A glutamate on one helix of the target, a DUF465 domain-containing protein from Pseudomonadota, sits among arginines and aromatic rings supplied by an 87-residue minibinder. All structures and binding outcomes here are computer predictions, with nothing measured at the bench.

Target: MSNTPHTLQEEFPGKEARITELKVSNARFAKLLEEYDTVNDQVHRAETRIDTVSEEHEDALRRSRSRIKDQIYAMIQDQ

Starting binder: SKQEFYENLVEVSEWMLEIIKEIITKDFSVEQRKNRIERYSSRTKTLTTLVKTRDLSEEQKKKLNSFIKAFEKNLEKAKEVVEKLSQ

Co-folded model of the target and the binder:
């Protein structure tokens, strides 16, 4: 599994225009993308031991990332 | 609705302006700054296109264009900060 997804377009073929518009026309979507980027960086830093965090904390970061990703995906699929 | 779409664009525009100002004033790595500069430059271009092509009043277009101009000014300042950090 990739630790850093390239684009949402790879996950949702045919939805490129919708994703592009959501980024500038939906504040919740835009904020969720920023939150995802932040937590994904935190996971990456923990996995590569740039940041020394407990395994419990690392697992909590992964769960948070998954929850945020689910919310982003739901908004893309909702229409 | 047409009014709801406009209000959503304003909310995102205000938030984008807040973010770019944070890139200028707060401690971020060079990589974090570059990523956000690229991301929000792309989104500003999308916003510009929407203002030109969507059914918005002249007053609504004027307000959104003022956000775009303010954002572009701060984007240039953010690029200057990155340029200095790279020397």
């Amino acid at each position: 599994m990739s630790n850093t997804p390239h684009t949402l377009q790879e996950e949702f073929p045919g939805k490129e225009a919708r994703i592009t518009e959501l980024k500038v026309s939906n504040a919740r979507f835009a904020k969720l993308l920023e939150e995802y980027d932040t937590v994904n960086d935190q996971v990456h830093r923990a996995e590569t031991r740039i940041d020394t965090v407990s395994e419990e904390h690392e697992d909590a970061l992964r769960r948070s990332r998954s929850r945020i990703k689910d919310q982003i995906y739901a908004m893309i699929q909702d229409q | 609705s047409k009014q709801e779409f406009y209000e959503n664009l304003v909310e995102v525009s205000e938030w984008m302006l807040e973010i770019i100002k944070e890139i200028i004033t707060k401690d971020f790595s060079v990589e974090q700054r570059k990523n956000r500069i690229e991301r929000y430059s792309s989104r500003t271009k999308t916003l510009t296109t929407l203002v030109k092509t969507r059914d918005l009043s002249e007053e609504q277009k004027k307000k959104l264009n003022s956000f775009i101009k303010a954002f572009e000014k701060n984007l240039e300042k953010a690029k200057e900060v990155v340029e200095k950090l790279s020397q």

Each design is built from and compared with the reference, the best binder so far. Residues are the binder's unless assigned to the target.

## Design 1

Asn8 on helix 1 grazes target Val24 and Ser25, while Leu9 rests against that serine. What do N8I and L9F do?

Predicted affinity is much lower. No reliable pose emerges, so contacts cannot explain the loss.

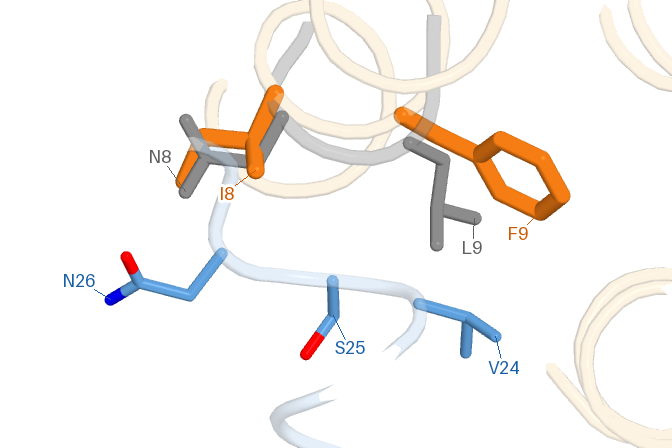
N8I and L9F are overlaid on the reference pose near target Val24, Ser25 and Asn26, with old side chains gray, new ones orange and target residues blue. Throughout, dashed lines are the polar contacts of just the one model drawn; a bond that most other predictions lack is treated as absent in the text.

## Design 2

Phe5 brushes target Glu21 and Ser25, Trp15 covers target Ala30, Lys31 and Glu34, and Thr46 on helix 2 meets target Thr20 and Val24. How do F5Y, W15F and T46L fare?

They are computed to be unfavorable. Those contacts persist, Arg36 gains a hydrogen bond to target Thr38, and Leu50 reaches target Val24, leaving the decline unexplained.

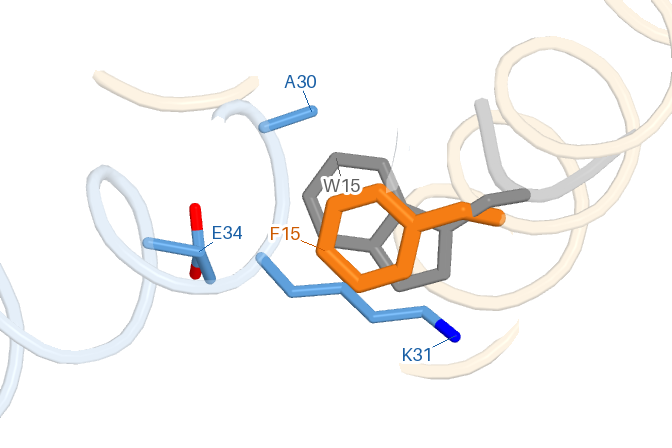
W15F is shown beside target Ala30, Lys31 and Glu34.

## Design 3

Trp15 lies against target Ala30, Lys31 and Glu34, while Asn35 on helix 2 has no lasting target contact. What follows from W15F with N35R?

Predicted affinity is higher, and this design becomes the reference. The smaller ring covers the same patch, and Arg35 forms a salt bridge with target Asp37. Extra positive charge plausibly suits this acidic surface, though neither change is tested alone.

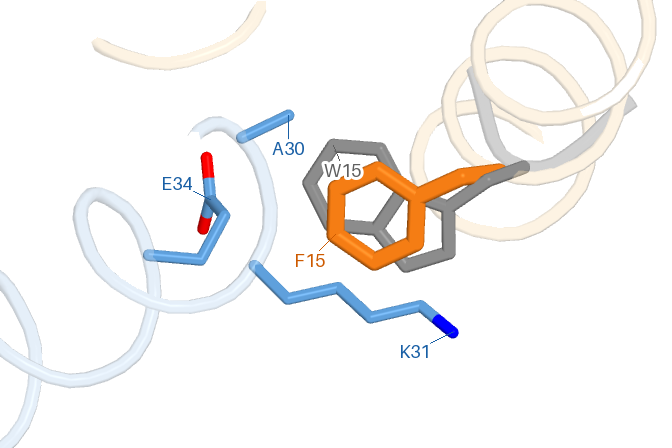
Target Ala30, Lys31 and Glu34 appear with W15F.

## Design 4

Phe5 skims target Glu21 and Ser25, Val12 nestles against target Val24 through Ala27, and Tyr40 hydrogen-bonds to target Glu34. What happens with F5N, V12Y and Y40R?

The changes are predicted to diminish binding sharply, with no dependable pose. Tyrosine at 12 may be too large for the turn between the target's helices.

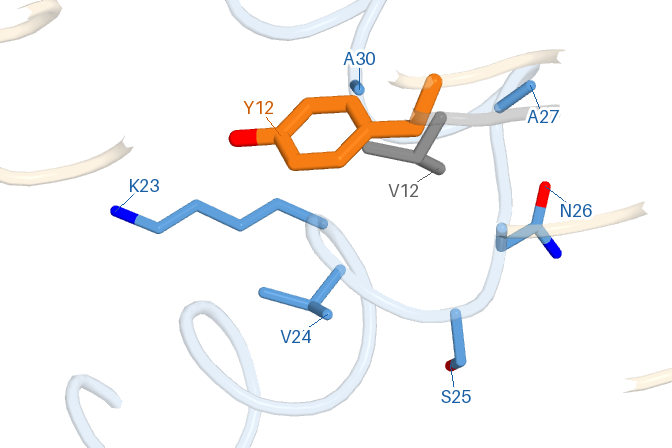
V12Y is drawn with target Lys23 through Ala27 and Ala30.

## Design 5

Leu9 touches target Ser25, and Arg35 pairs with target Asp37. How do L9F and R35S compare with the reference?

Predicted affinity is lower. Phe9 keeps its contact, but Ser35 loses the salt bridge. That loss may outweigh new packing by Ile19 on target Glu34 and Arg39 on target Asp37.

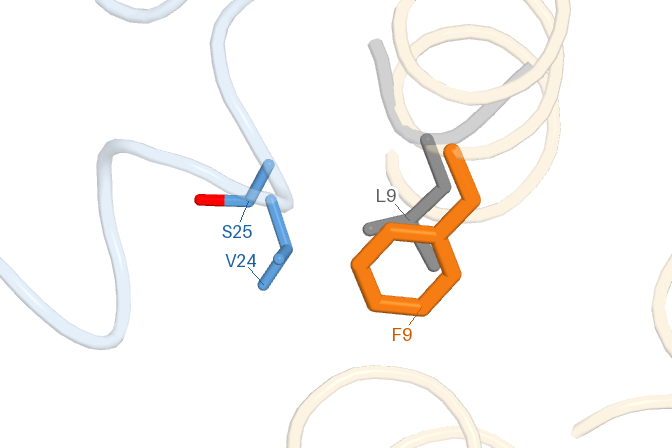
L9F appears beside target Val24 and Ser25.

## Design 6

Asn8 and Leu47 both graze target Val24, and Asn8 also skims target Ser25. What is the effect of N8Y and L47F?

The pair is computed to be strongly unfavorable. The binder cannot be placed with confidence, perhaps because the larger rings crowd this edge of the interface.

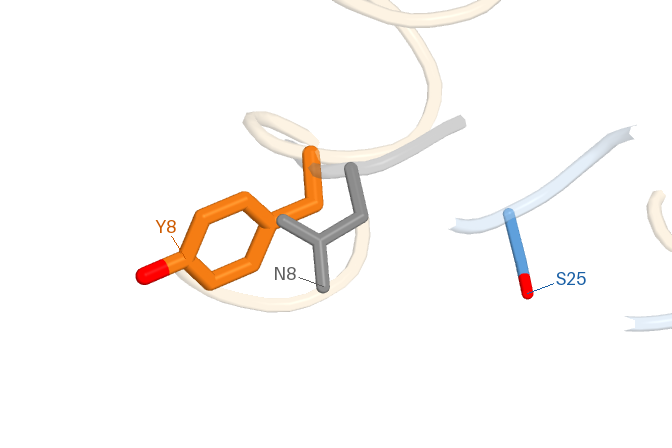
N8Y is overlaid on the reference pose near target Ser25.

## Design 7

Phe5 and Asn8 lightly touch the area around target Ser25, while Arg36 bridges target Glu34 and Asp37. What comes of F5L, N8D and R36M?

Predicted affinity is far lower, and the pose is uncertain. Removing a positive charge and adding a negative one probably makes a poorer match for the acidic site.

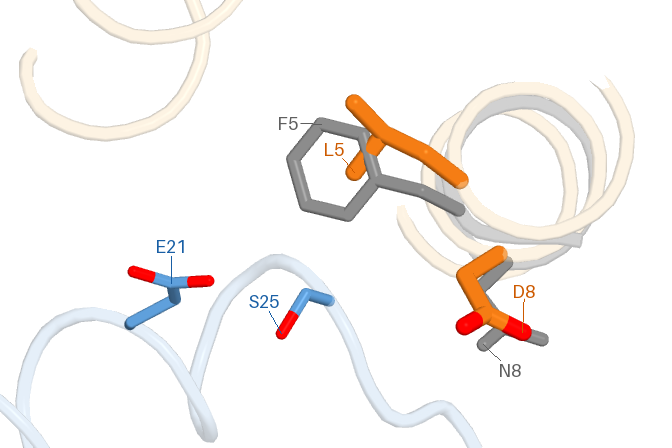
F5L and N8D are overlaid on the reference pose beside target Glu21 and Ser25.

## Design 8

Arg43 on helix 2 leans on target Lys23 and Val24, and Arg54, in a loop, pairs with target Glu21. What do R43K and R54A do?

They are predicted to diminish binding greatly, leaving no trustworthy pose. Alanine cannot form a salt bridge, and lysine may not reproduce arginine's packing; either could be responsible.

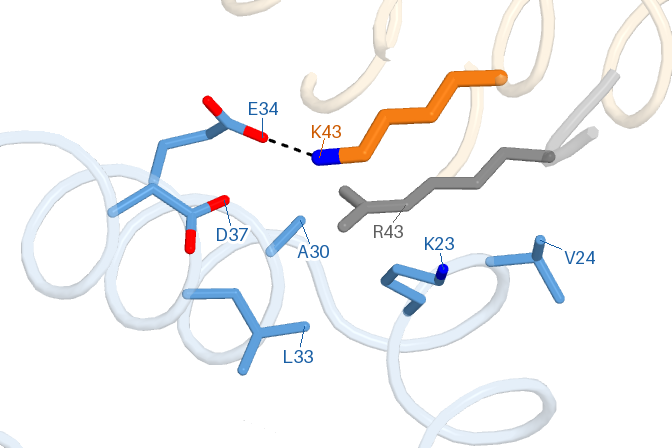
R43K is shown with target residues including Lys23, Val24 and Glu34.

## Design 9

Phe5 grazes target Glu21 and Ser25, Val12 contacts target Val24 through Ala27, and Arg36 pairs with target Glu34 and Asp37. How do F5I, V12I and R36K fare?

Predicted affinity is much lower. Lys36 keeps the salt bridges, but Ile5 disengages and Ile12 shifts to target Val24, Ala27 and Ala30. Leu9 loses target Ser25, and Arg54 loses target Glu21. Even slight extra bulk at 12 may displace this end of the binder.

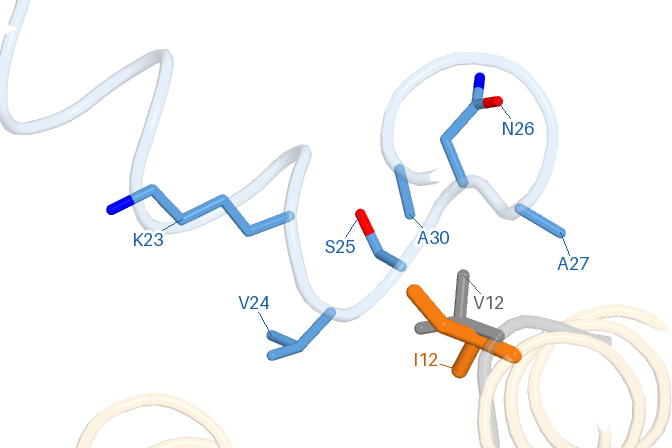
V12I appears with target Lys23 through Ala27 and Ala30.

## Design 10

Asn8 skims target Val24 and Ser25, Phe15 covers target Ala30, Lys31 and Glu34, and Arg43 meets target Lys23 and Val24. What about N8H, F15Y and R43S?

The combination is computed to be highly unfavorable. His8 and Tyr15 keep their neighbors, but Ser43 hardly reaches the target. New contacts form with target Thr4 and Asp41, while Arg35 and Arg36 lose target Asp37 and Arg54 loses target Glu21. Shortening residue 43 may let helix 2 slip.

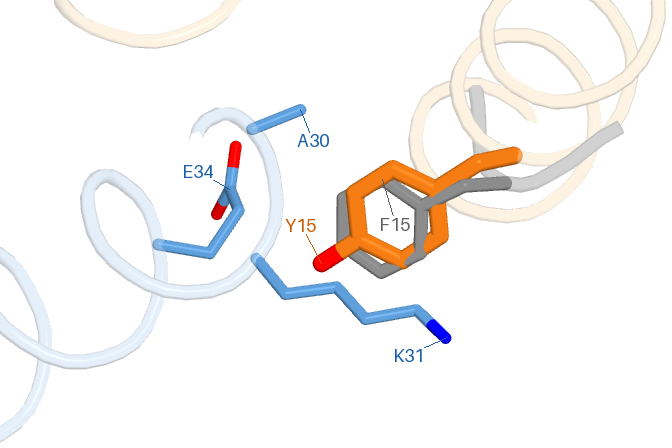
F15Y is drawn beside target Ala30, Lys31 and Glu34.

## Design 11

Arg39 forms salt bridges with target Glu34 and Asp37, and Arg43 rests on target Lys23 and Val24. What follows from R39W and R43A?

Predicted affinity is far lower. Trp39 lies against target Leu8, Ile19, Lys23 and Leu33, with a backbone hydrogen bond to that lysine, which Ala43 still touches. Glu31 gains hydrogen bonds to target Ser2 and Thr4. These contacts apparently cannot replace the arginines' charge and reach.

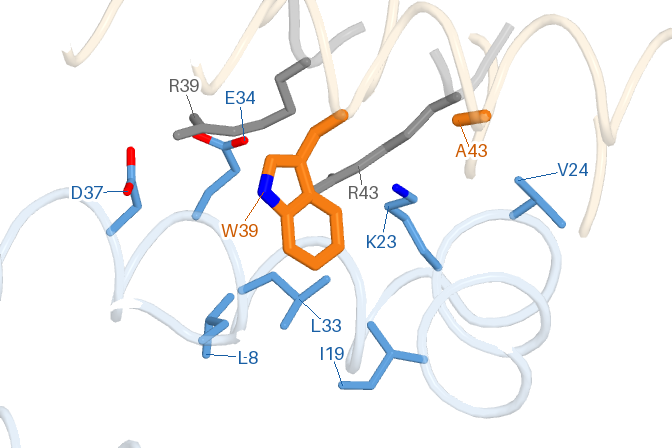
R39W and R43A appear with target residues including Lys23, Leu33, Glu34 and Asp37.

## Design 12

Tyr40 hydrogen-bonds to target Glu34, Leu47 brushes target Val24, and Arg54 pairs with target Glu21. What do Y40L, L47Y and R54P bring?

They are predicted to diminish binding severely, and no convincing complex results. A likely contributor is that leucine and proline cannot make the former polar contacts.

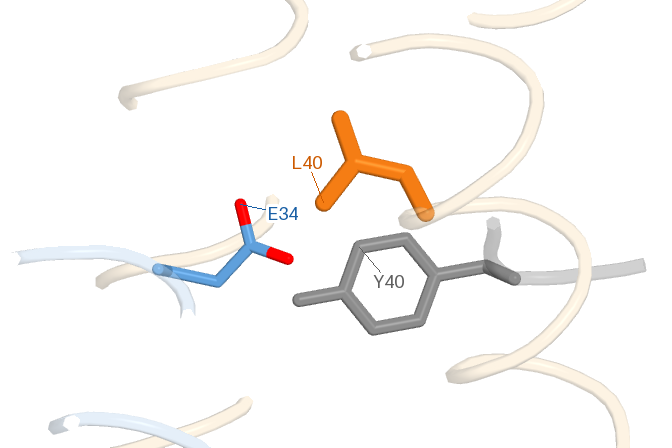
Y40L is shown next to target Glu34.

## Design 13

Val12 contacts target Val24 through Ala27, Arg35 pairs with target Asp37, and Arg43 meets target Lys23 and Val24. How do V12A, R35I and R43Q perform?

They are computed to be unfavorable. Gln43 keeps the packing and hydrogen-bonds to the backbone of target Lys23. However, Ala12 reaches only target Ser25, and positions 35 and 36 lose their salt bridges to target Asp37. The losses probably outweigh the gain.

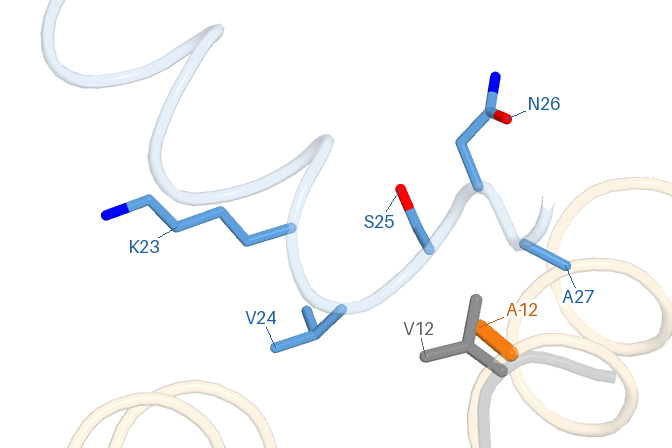
V12A is drawn with target Lys23 through Ala27.

## Design 14

Phe5 skims target Glu21 and Ser25, Glu11 rests on target Ala27, and Gln32 grazes target Asp41. What happens with F5P, E11K and Q32E?

Predicted affinity is much lower, without a reliable pose. Proline may disturb helix 1, and Glu32 may repel target Asp41.

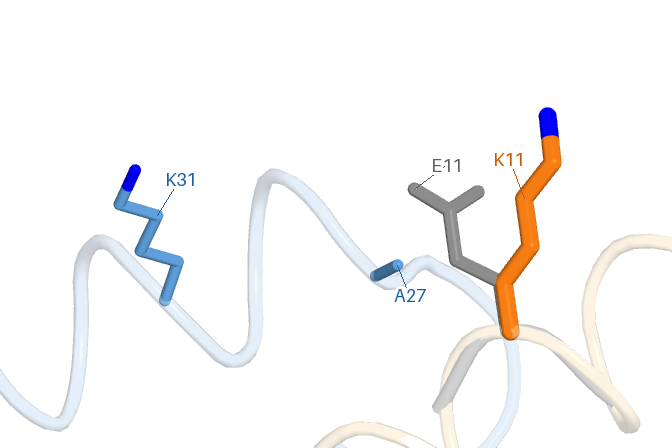
E11K appears near target Ala27 and Lys31.

## Design 15

Phe5 brushes target Glu21 and Ser25, Arg35 pairs with target Asp37, and Glu72 on helix 3 has no stable target contact. What do F5Y, R35N and E72K do?

Predicted affinity is essentially unchanged, so the reference stays. Tyr5 hydrogen-bonds to target Glu21, Asn8 engages target Asn26 and Ala27, and Glu11 pairs with target Lys31. These gains may offset the lost salt bridge at 35 and reduced packing by Val12 and Tyr40.

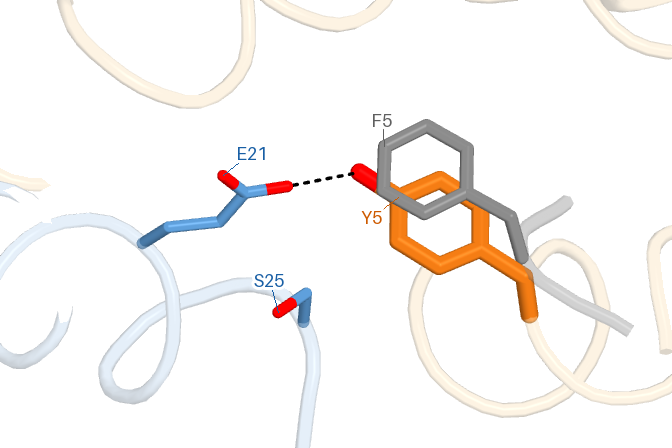
F5Y is shown with target Glu21 and Ser25.

## Design 16

Phe5 grazes target Glu21 and Ser25, Leu9 lies against that serine, and Leu56, in a loop, has no lasting target contact. How do F5Y, L9V and L56F fare?

They are predicted to boost binding and pass into a new reference. Tyr5 packs against target Glu21 and Ser25 and hydrogen-bonds to the glutamate. Val9 keeps its contact, Phe56 gains none, and Arg43 loses target Val24. The added hydroxyl may help, although no change is isolated.

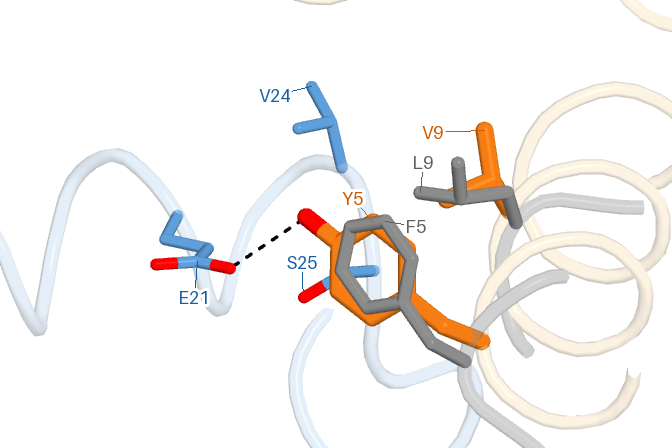
F5Y and L9V appear beside target Glu21, Val24 and Ser25.

## Design 17

Val12 meets target Val24 through Ala27, Phe15 covers target Ala30, Lys31 and Glu34, and Arg39 bridges target Glu34 and Asp37. What comes of V12L, F15D and R39Y?

The set is computed to be very unfavorable, with no credible pose. Asp15 probably repels target Glu34 just as a positive partner disappears, and Leu12 may crowd the turn.

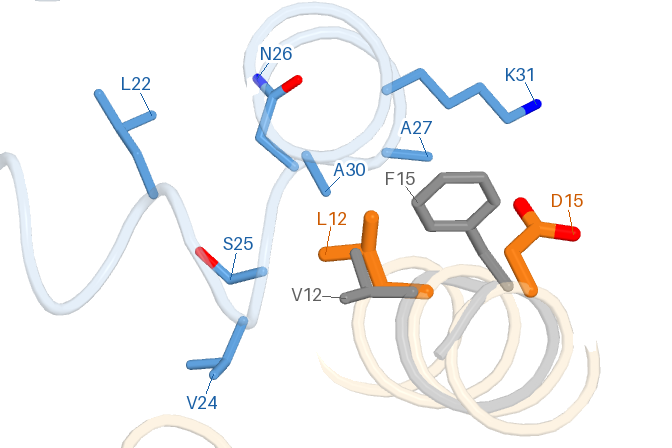
V12L and F15D are overlaid on the reference pose near target Val24 through Ala27, Ala30 and Lys31.

## What the target wants

Design 16 is the best overall, with far higher predicted affinity than the start. It carries F5Y, L9V, W15F, N35R and L56F.

Final binder: SKQEYYENVVEVSEFMLEIIKEIITKDFSVEQRKRRIERYSSRTKTLTTLVKTRDFSEEQKKKLNSFIKAFEKNLEKAKEVVEKLSQ

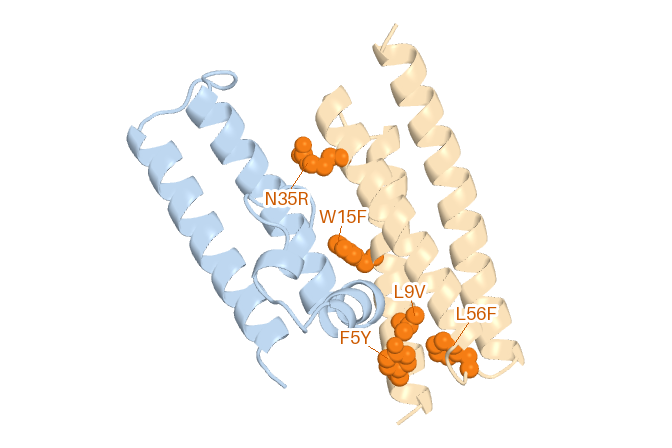
The final complex shows the target in pale blue, the binder in pale orange and changed side chains as orange spheres.

On helix 2, the predictions favor arginines at 35, 36 and 39 facing target Glu34 and Asp37, with Tyr40 hydrogen-bonding to that glutamate and neutral Gln32 to target Asp41. They also favor keeping the long Arg43 against target Lys23, Thr46 against target Thr20 and Val24, and the loop's Arg54 paired with target Glu21.

On helix 1, they favor a hydrogen-bonding tyrosine at 5, compact valines at 9 and 12 around target Ser25, and phenylalanine at 15 over target Ala30, Lys31 and Glu34. They argue against resizing Val12, adding bulk at 8 or 47, stripping out interface arginines, or placing acidic side chains opposite the target's own. Because every design combines changes, each of these preferences remains an inference.